Student: The target is the ribonuclease VapC from Pseudomonadota: MRYMLDTNICIYLIKNDPAHVAKKFAHLNYGDAVISVITLAELRFGAFISKYREQEEQAILGLLEDIPVLSFDETITFSYAKLRAAIPDRRKDALDRLIAAHAVAADCILVTNNEADFKDYPNLTWENWVSGC

The starting binder is this nanobody: QVKLEESGGGLVQAGGSLRLSCAASGRTYSIRATGWFRQTPGKERELVAAIKSIGGRTHYADSVKGRFTISRDNAKSTVYLQMNSLKPEDTAVYYCAARDRSPEYSYWGPGTQVTVSS

The two are predicted to dock like this:
């Protein structure tokens, strides 16, 4: 079973803050942690609008040396439909729903510091590496 | 352009400890990994330990696992090698090295001597 890291966890790794997130990640083997291409899109947007764009783009490239990116293909849409039907709250973040569907479809544990956003999705397993020490 | 400078080498008794430091300057955000290599006379340089700039994943040579620890201080752009339980066979010149996106380590410090006496 693999871990899928959400956007905030990736930012914590880049900043090495909190440091215990990086420590947990560093004990994993290559391929044990992945990100959705949706997460990569969010990271690239953040870098694009940053006044430190070049530095942030280099940080993303450094992250990708150790973290494979999973494509979001048409097979994931079945998982998405089930998750959306189960949680009809229209205020839910659409990007979070896509990431949750991706984690379920890829049989990954979603790593997040915001478990309240994800706890209600069916068949989603998640961990909090910030508070769960 | 990246410049590396080692410090902390010296003479120590077997069983003792030393901490090496490698300070980086220049375009340090381009560094993807920093490693410690060592070289004894008549032998090729060997990788002792390495640490990734992002995520902090580490690698150690089998001969130093459990005795040496590599770490990084982001605020100081400095990488450390804590060497415990030192043995005479750990005697070598220790080099700090860094790589960018290329797989080869292309930035090198001048080296620091570590001597472990019986």

Numbering each chain sequentially, how does the binder sit?

Tutor: It lies against a mostly helical surface. Its CDR1 follows the target helix from Glu54 to Glu65, CDR2 reaches Ile14, Phe25 and Asp66, and CDR3 meets Glu65. All structures and binding effects here are computed predictions, not laboratory measurements.

Student: The binder's Tyr29, in CDR1, hydrogen-bonds to target Glu54 and packs against Glu54, Gln55 and Gln58. Does the Tyr29 to Asp variant enhance binding?

Tutor: No, predicted binding drops sharply, with no reliable pose. Aspartate probably sacrifices the ring's packing while bringing negative charge near Glu54.

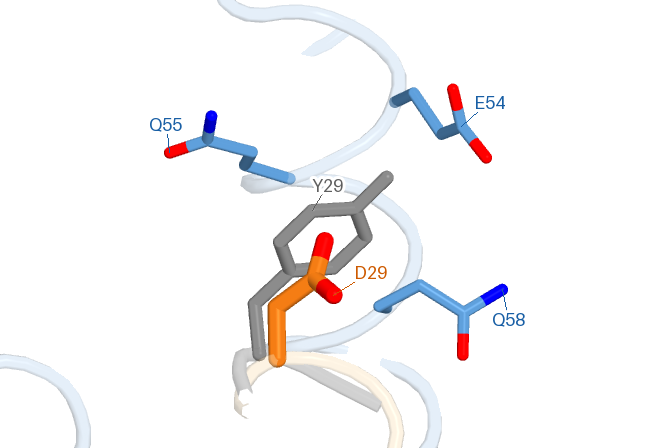
Tyr29 to Asp on the parent's pose near Glu54, Gln55 and Gln58, with the old side chain gray, the new orange and target residues blue. Throughout, dashed lines are the polar contacts of just the one model drawn; the text counts only contacts that most of the models share.

Student: Binder Arg57, in CDR2, packs on target Phe25, salt-bridges Asp66 and hydrogen-bonds to the Leu28 backbone. Can Arg57 to Lys out-bind the parent sequence?

Tutor: No, it is predicted to fall far short, and its placement is uncertain. Lysine keeps the charge, so arginine's broad, multi-donor guanidinium group probably matters.

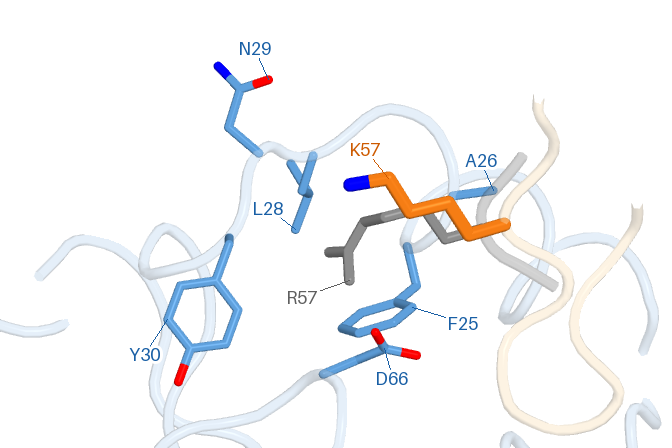
Arg57 to Lys near target Phe25, Leu28 and Asp66.

Student: Take Tyr29 to Asn, replacing the ring beside target Glu54, with Gly55 to Gln, where CDR2 grazes target Leu13, Ala22, Phe25 and Ala26. True or false: this variant binds less tightly.

Tutor: True, far less tightly in the prediction, with no dependable pose. Lost packing or crowding could be responsible; the two mutations cannot be separated.

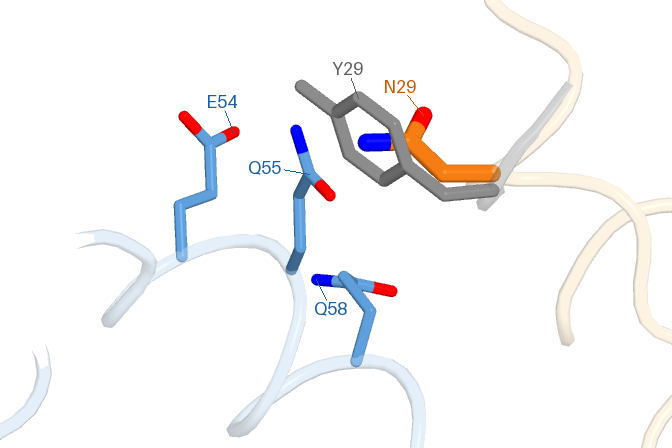
Tyr29 to Asn on the parent's pose, near target Glu54, Gln55 and Gln58.

Student: Binder Lys52, in CDR2, salt-bridges target Glu65 and Asp66. Would Lys52 to Glu make the binder better?

Tutor: Probably not; it looks much worse, and no clear pose emerges. Reversing the charge likely turns attraction into repulsion.

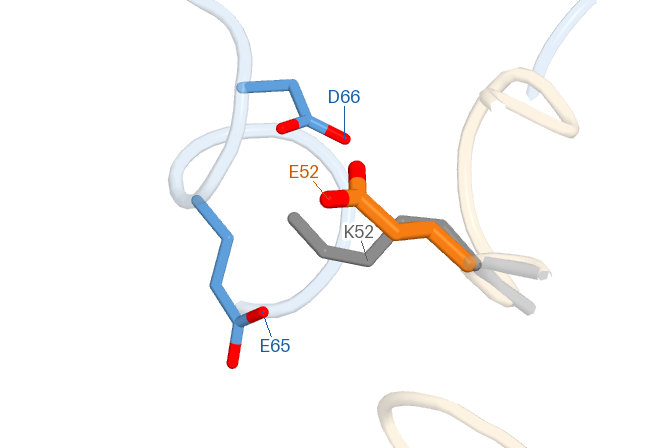
Lys52 to Glu on the parent's pose, near target Glu65 and Asp66.

Student: Binder Arg32, in CDR1, hydrogen-bonds to target Gln58, packs on Leu61 and Gly62, and salt-bridges Glu65. Binder Ile54, in CDR2, packs on target Ile14, Ala59, Gly62 and Leu63. What do Arg32 to Trp and Ile54 to Val together do?

Tutor: They strengthen predicted binding, giving a new parent sequence. Trp32 keeps the hydrogen bond and packing without the salt bridge. Val54 leaves Gly62, whose backbone now hydrogen-bonds to binder Lys52, and Tyr29 stops packing on Gln58. A flat ring may suit the helix surface, but neither mutation alone can be credited.

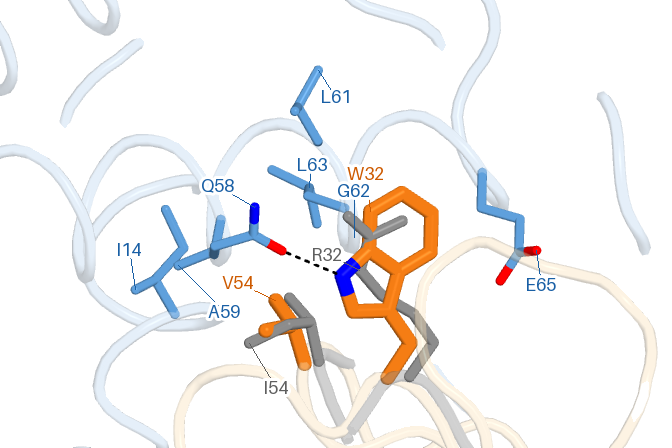
Arg32 to Trp and Ile54 to Val near target Ile14, Gln58, Leu61, Leu63 and Glu65.

Student: Binder Arg99, in CDR3, salt-bridges target Glu65. Up, down or flat: binding after Arg99 to Lys?

Tutor: Far down, as modelled, with no trustworthy pose. Arginine's reach and paired hydrogen-bond donors may be needed here too.

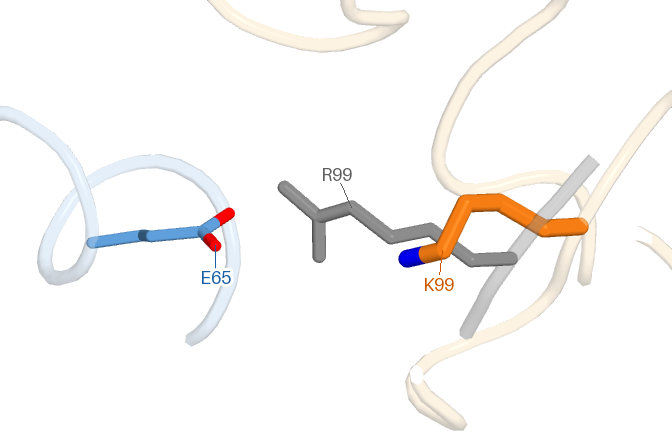
Arg99 to Lys near target Glu65.

Student: Binder Tyr29 still hydrogen-bonds to target Glu54 and packs on Gln55. Does Tyr29 to Gly enhance binding?

Tutor: No, it greatly reduces predicted binding. Glycine makes no lasting contact. Although binder Val54 picks up Gly62, Arg27 loses its salt bridge to Glu54 and Trp32 its hydrogen bond to Gln58, suggesting that the tyrosine steadies all of CDR1.

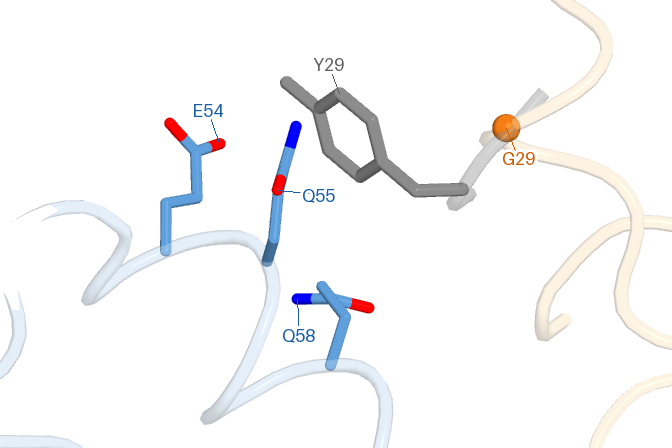
Tyr29 to Gly near target Glu54, Gln55 and Gln58.

Student: Binder Ser30, in CDR1, has no consistent target contact. Can Ser30 to Ile out-bind the parent sequence?

Tutor: Yes, it is predicted to, and it is carried forward. Ile30 only brushes target Gln58, while binder Arg57 picks up packing on Phe25, also seen at the start. These contacts hardly explain the gain; perhaps the branched side chain steadies the loop.

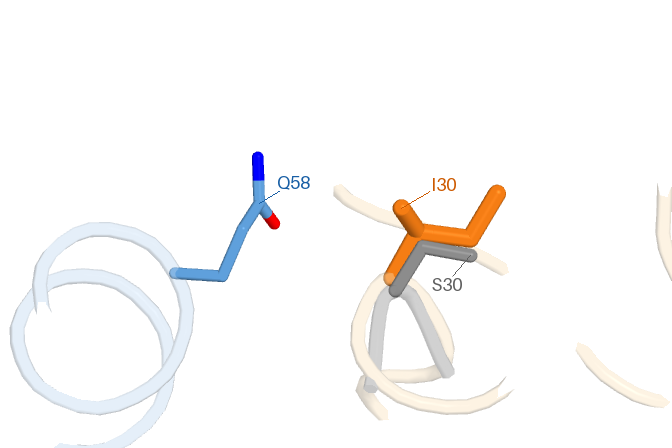
Ser30 to Ile near target Gln58.

Student: Binder Arg57 now touches target Phe25, Ala26, Leu28 and Asp66. True or false: the Arg57 to Asn variant binds less tightly.

Tutor: True, computed binding is much weaker and the pose unresolved. Short, neutral asparagine presumably cannot span those partners.

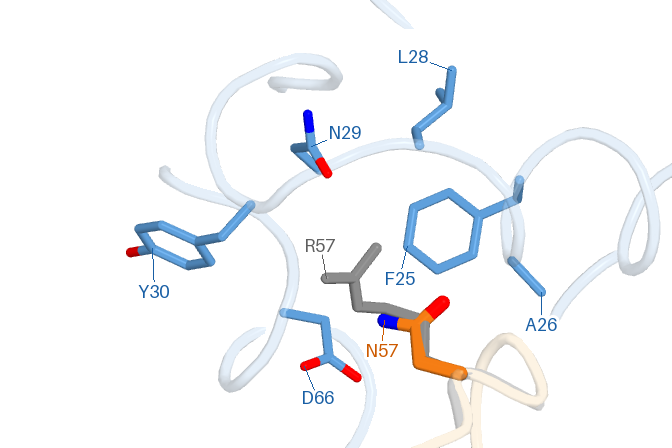
Arg57 to Asn on the parent's pose, near target Phe25, Ala26, Leu28 and Asp66.

Student: Binder Arg27, in CDR1, salt-bridges target Glu54, and Gly56, in CDR2, skims target Ala26. Would Arg27 to Ile with Gly56 to Arg improve the binder?

Tutor: Probably not; the prediction is far worse, without a settled pose. Isoleucine cannot form the salt bridge, and arginine may crowd the target, but either could be the cause.

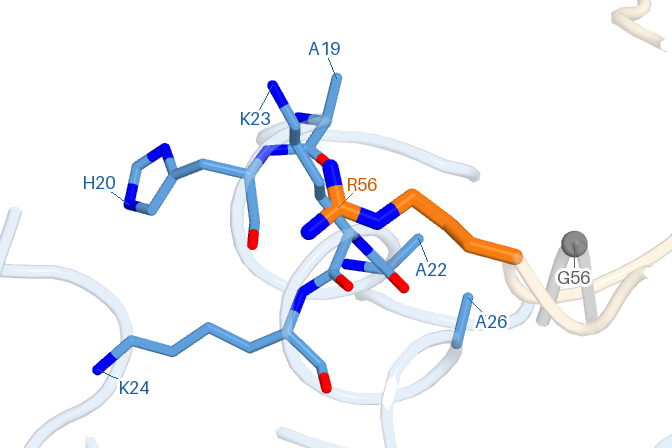
Gly56 to Arg on the parent's pose, near target Ala22, Lys23 and Ala26.

Student: What does Gly56 to Asn do alone, at that light contact with target Ala26?

Tutor: Nothing notable; predicted binding holds steady, so glycine stays. Asn56 hydrogen-bonds to target Asn16 and packs on Ala22, perhaps only repaying the cost of shedding water.

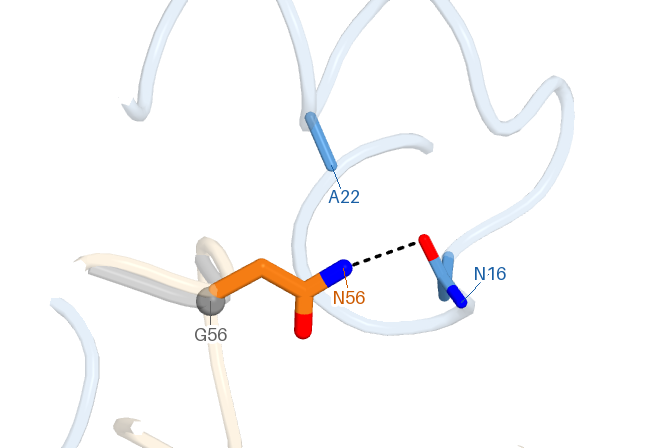
Gly56 to Asn near target Asn16 and Ala22.

Student: Binder Trp32 hydrogen-bonds to target Gln58 and packs on Leu61, Gly62 and Glu65. Up, down or flat after Trp32 to Tyr?

Tutor: Down, steeply, in the prediction. Yet Tyr32 keeps those contacts and adds a hydrogen bond to the Gln58 backbone, while binder Val54 gains Gly62 and Arg101 packs on Leu61. The contacts do not explain the loss; tryptophan's larger ring may fit better.

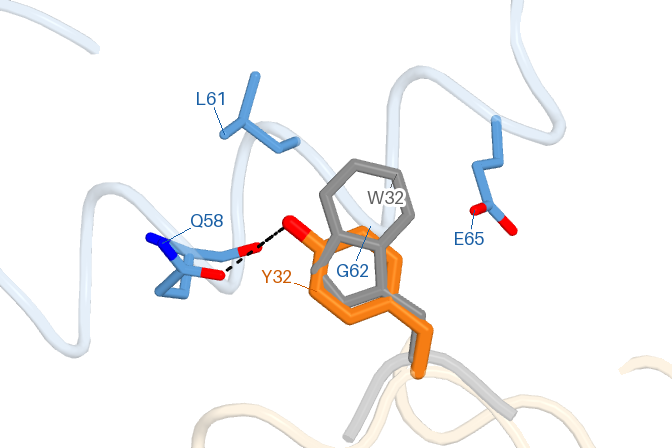
Trp32 to Tyr near target Gln58, Leu61, Gly62 and Glu65.

Student: Binder Tyr29 rests on target Glu54 and Gln55, and Arg101, in CDR3, just reaches target Leu61. Does Tyr29 to Lys with Arg101 to Lys enhance binding?

Tutor: No, expected binding is much reduced. Lys29 merely grazes Gln55, and Lys101 makes no steady contact. Binder Val54 gains Gly62, but Arg27 loses its salt bridge and Trp32 its hydrogen bond. This echoes Tyr29 to Gly, implicating the missing ring, though Lys101 may contribute.

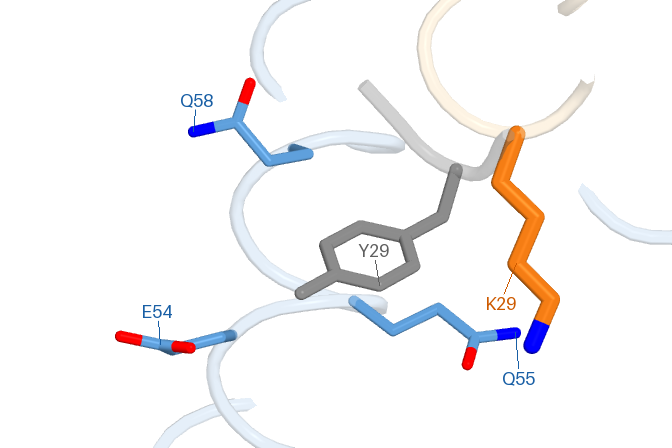
Tyr29 to Lys near target Glu54, Gln55 and Gln58.

Student: Binder Val54 packs on target Ile14, Ala59 and Leu63. Can Val54 to Leu out-bind the parent sequence?

Tutor: No, it falls far short in the prediction, with no convincing pose. Leucine branches farther from the backbone than valine or isoleucine, which may fit this patch poorly.

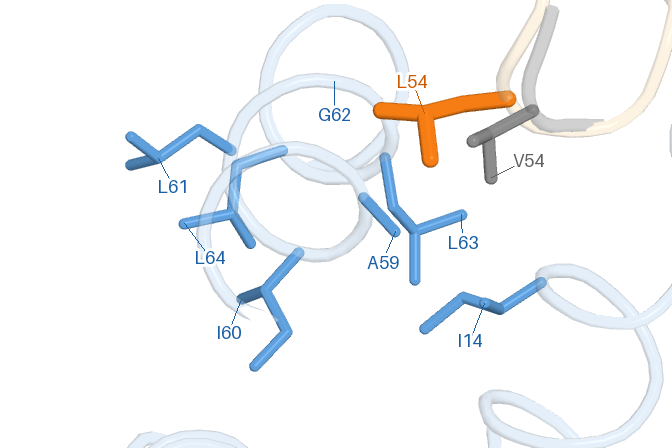
Val54 to Leu on the parent's pose, near target Ile14, Ala59 and Leu63.

Student: Binder Gly56 still skims target Ala26. True or false: the Gly56 to Met variant binds less tightly.

Tutor: False; predicted binding is roughly equal, and the parent sequence stands. Met56 packs on target Asn16 and Ala22, so this spot seems to have room but offer little reward.

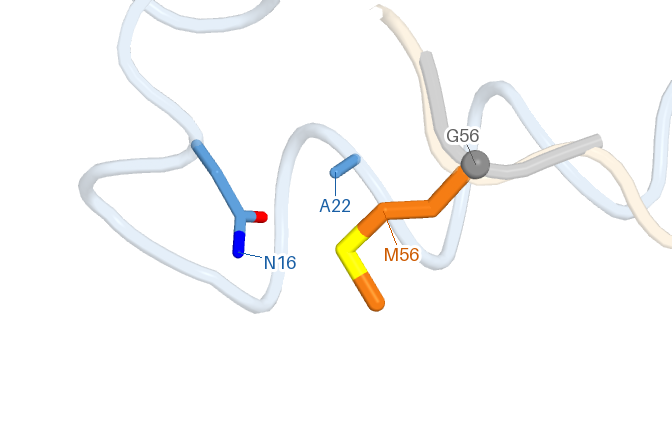
Gly56 to Met near target Asn16 and Ala22.

Student: Would Tyr29 to Arg, replacing the ring against target Glu54 and Gln55, make the binder better?

Tutor: Probably not; it looks far worse computationally, with no credible pose. A charge complementary to Glu54 apparently cannot replace tyrosine's packing and hydrogen bond.

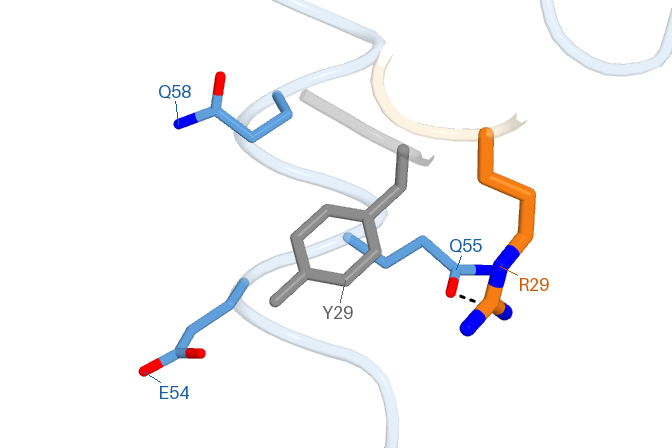
Tyr29 to Arg near target Glu54, Gln55 and Gln58.

Student: What does Val54 to Tyr do, where the binder meets target Ile14, Ala59 and Leu63?

Tutor: It strengthens predicted binding and is kept. Tyr54 retains those partners and adds Gly62. Binder Gly55 gains a backbone-to-backbone hydrogen bond with target Leu13, although Arg57 loses its salt bridge to Asp66. Shape probably matters more than size: a flat ring may lie where leucine's fork cannot.

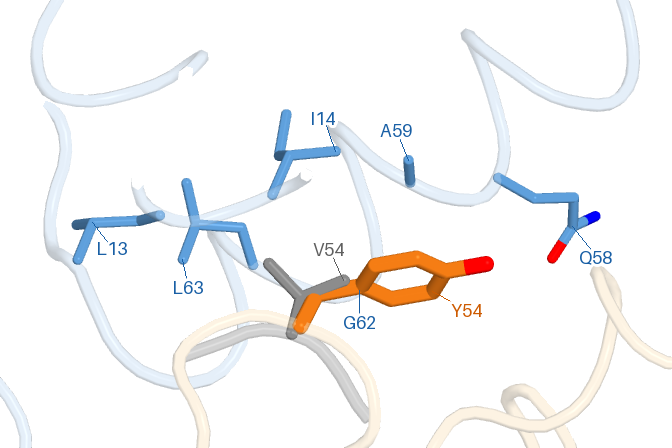
Val54 to Tyr near target Leu13, Ile14, Ala59, Gly62 and Leu63.

Student: Which design is best overall?

Tutor: The one carrying Arg32 to Trp, Ser30 to Ile and Ile54 to Tyr, by way of valine: QVKLEESGGGLVQAGGSLRLSCAASGRTYIIWATGWFRQTPGKERELVAAIKSYGGRTHYADSVKGRFTISRDNAKSTVYLQMNSLKPEDTAVYYCAARDRSPEYSYWGPGTQVTVSS

It is predicted to bind far better than the start, with a confidently modelled interface that also includes a hydrogen bond from framework Asn74 to the target's Lys15 backbone.

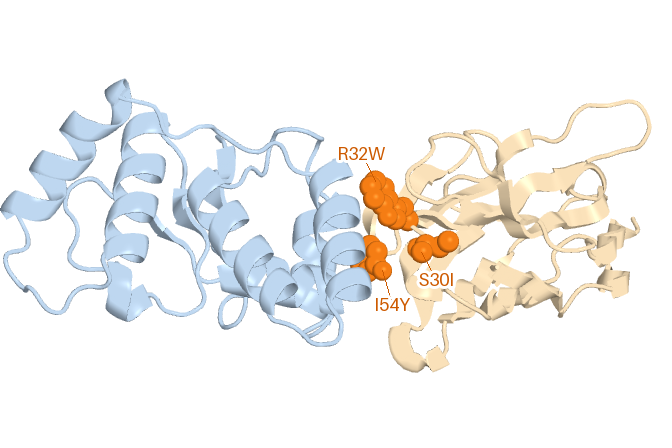
The final complex, with the target pale blue, the binder pale orange and changed side chains as orange spheres.

Student: So what does this target want?

Tutor: The predictions favor three aromatic side chains on the binder: Tyr29 against target Glu54, Gln55 and Gln58, Trp32 over Leu61 and Gly62, and Tyr54 on the hydrophobic patch around Ile14 and Leu63. They also favor Lys52 facing Glu65 and Asp66, Arg99 facing Glu65, and Arg57 reaching Phe25 and the Leu28 backbone. Ile30 helps for unclear reasons. Arg27 and Gly55 make useful-looking contacts but were never changed alone, and position 56 tolerates asparagine or methionine without gain.

They argue against removing the ring at 29, putting an acid at 52 or shortening 57, and against several seemingly conservative swaps: lysine at 57 or 99, tyrosine at 32 and leucine at 54.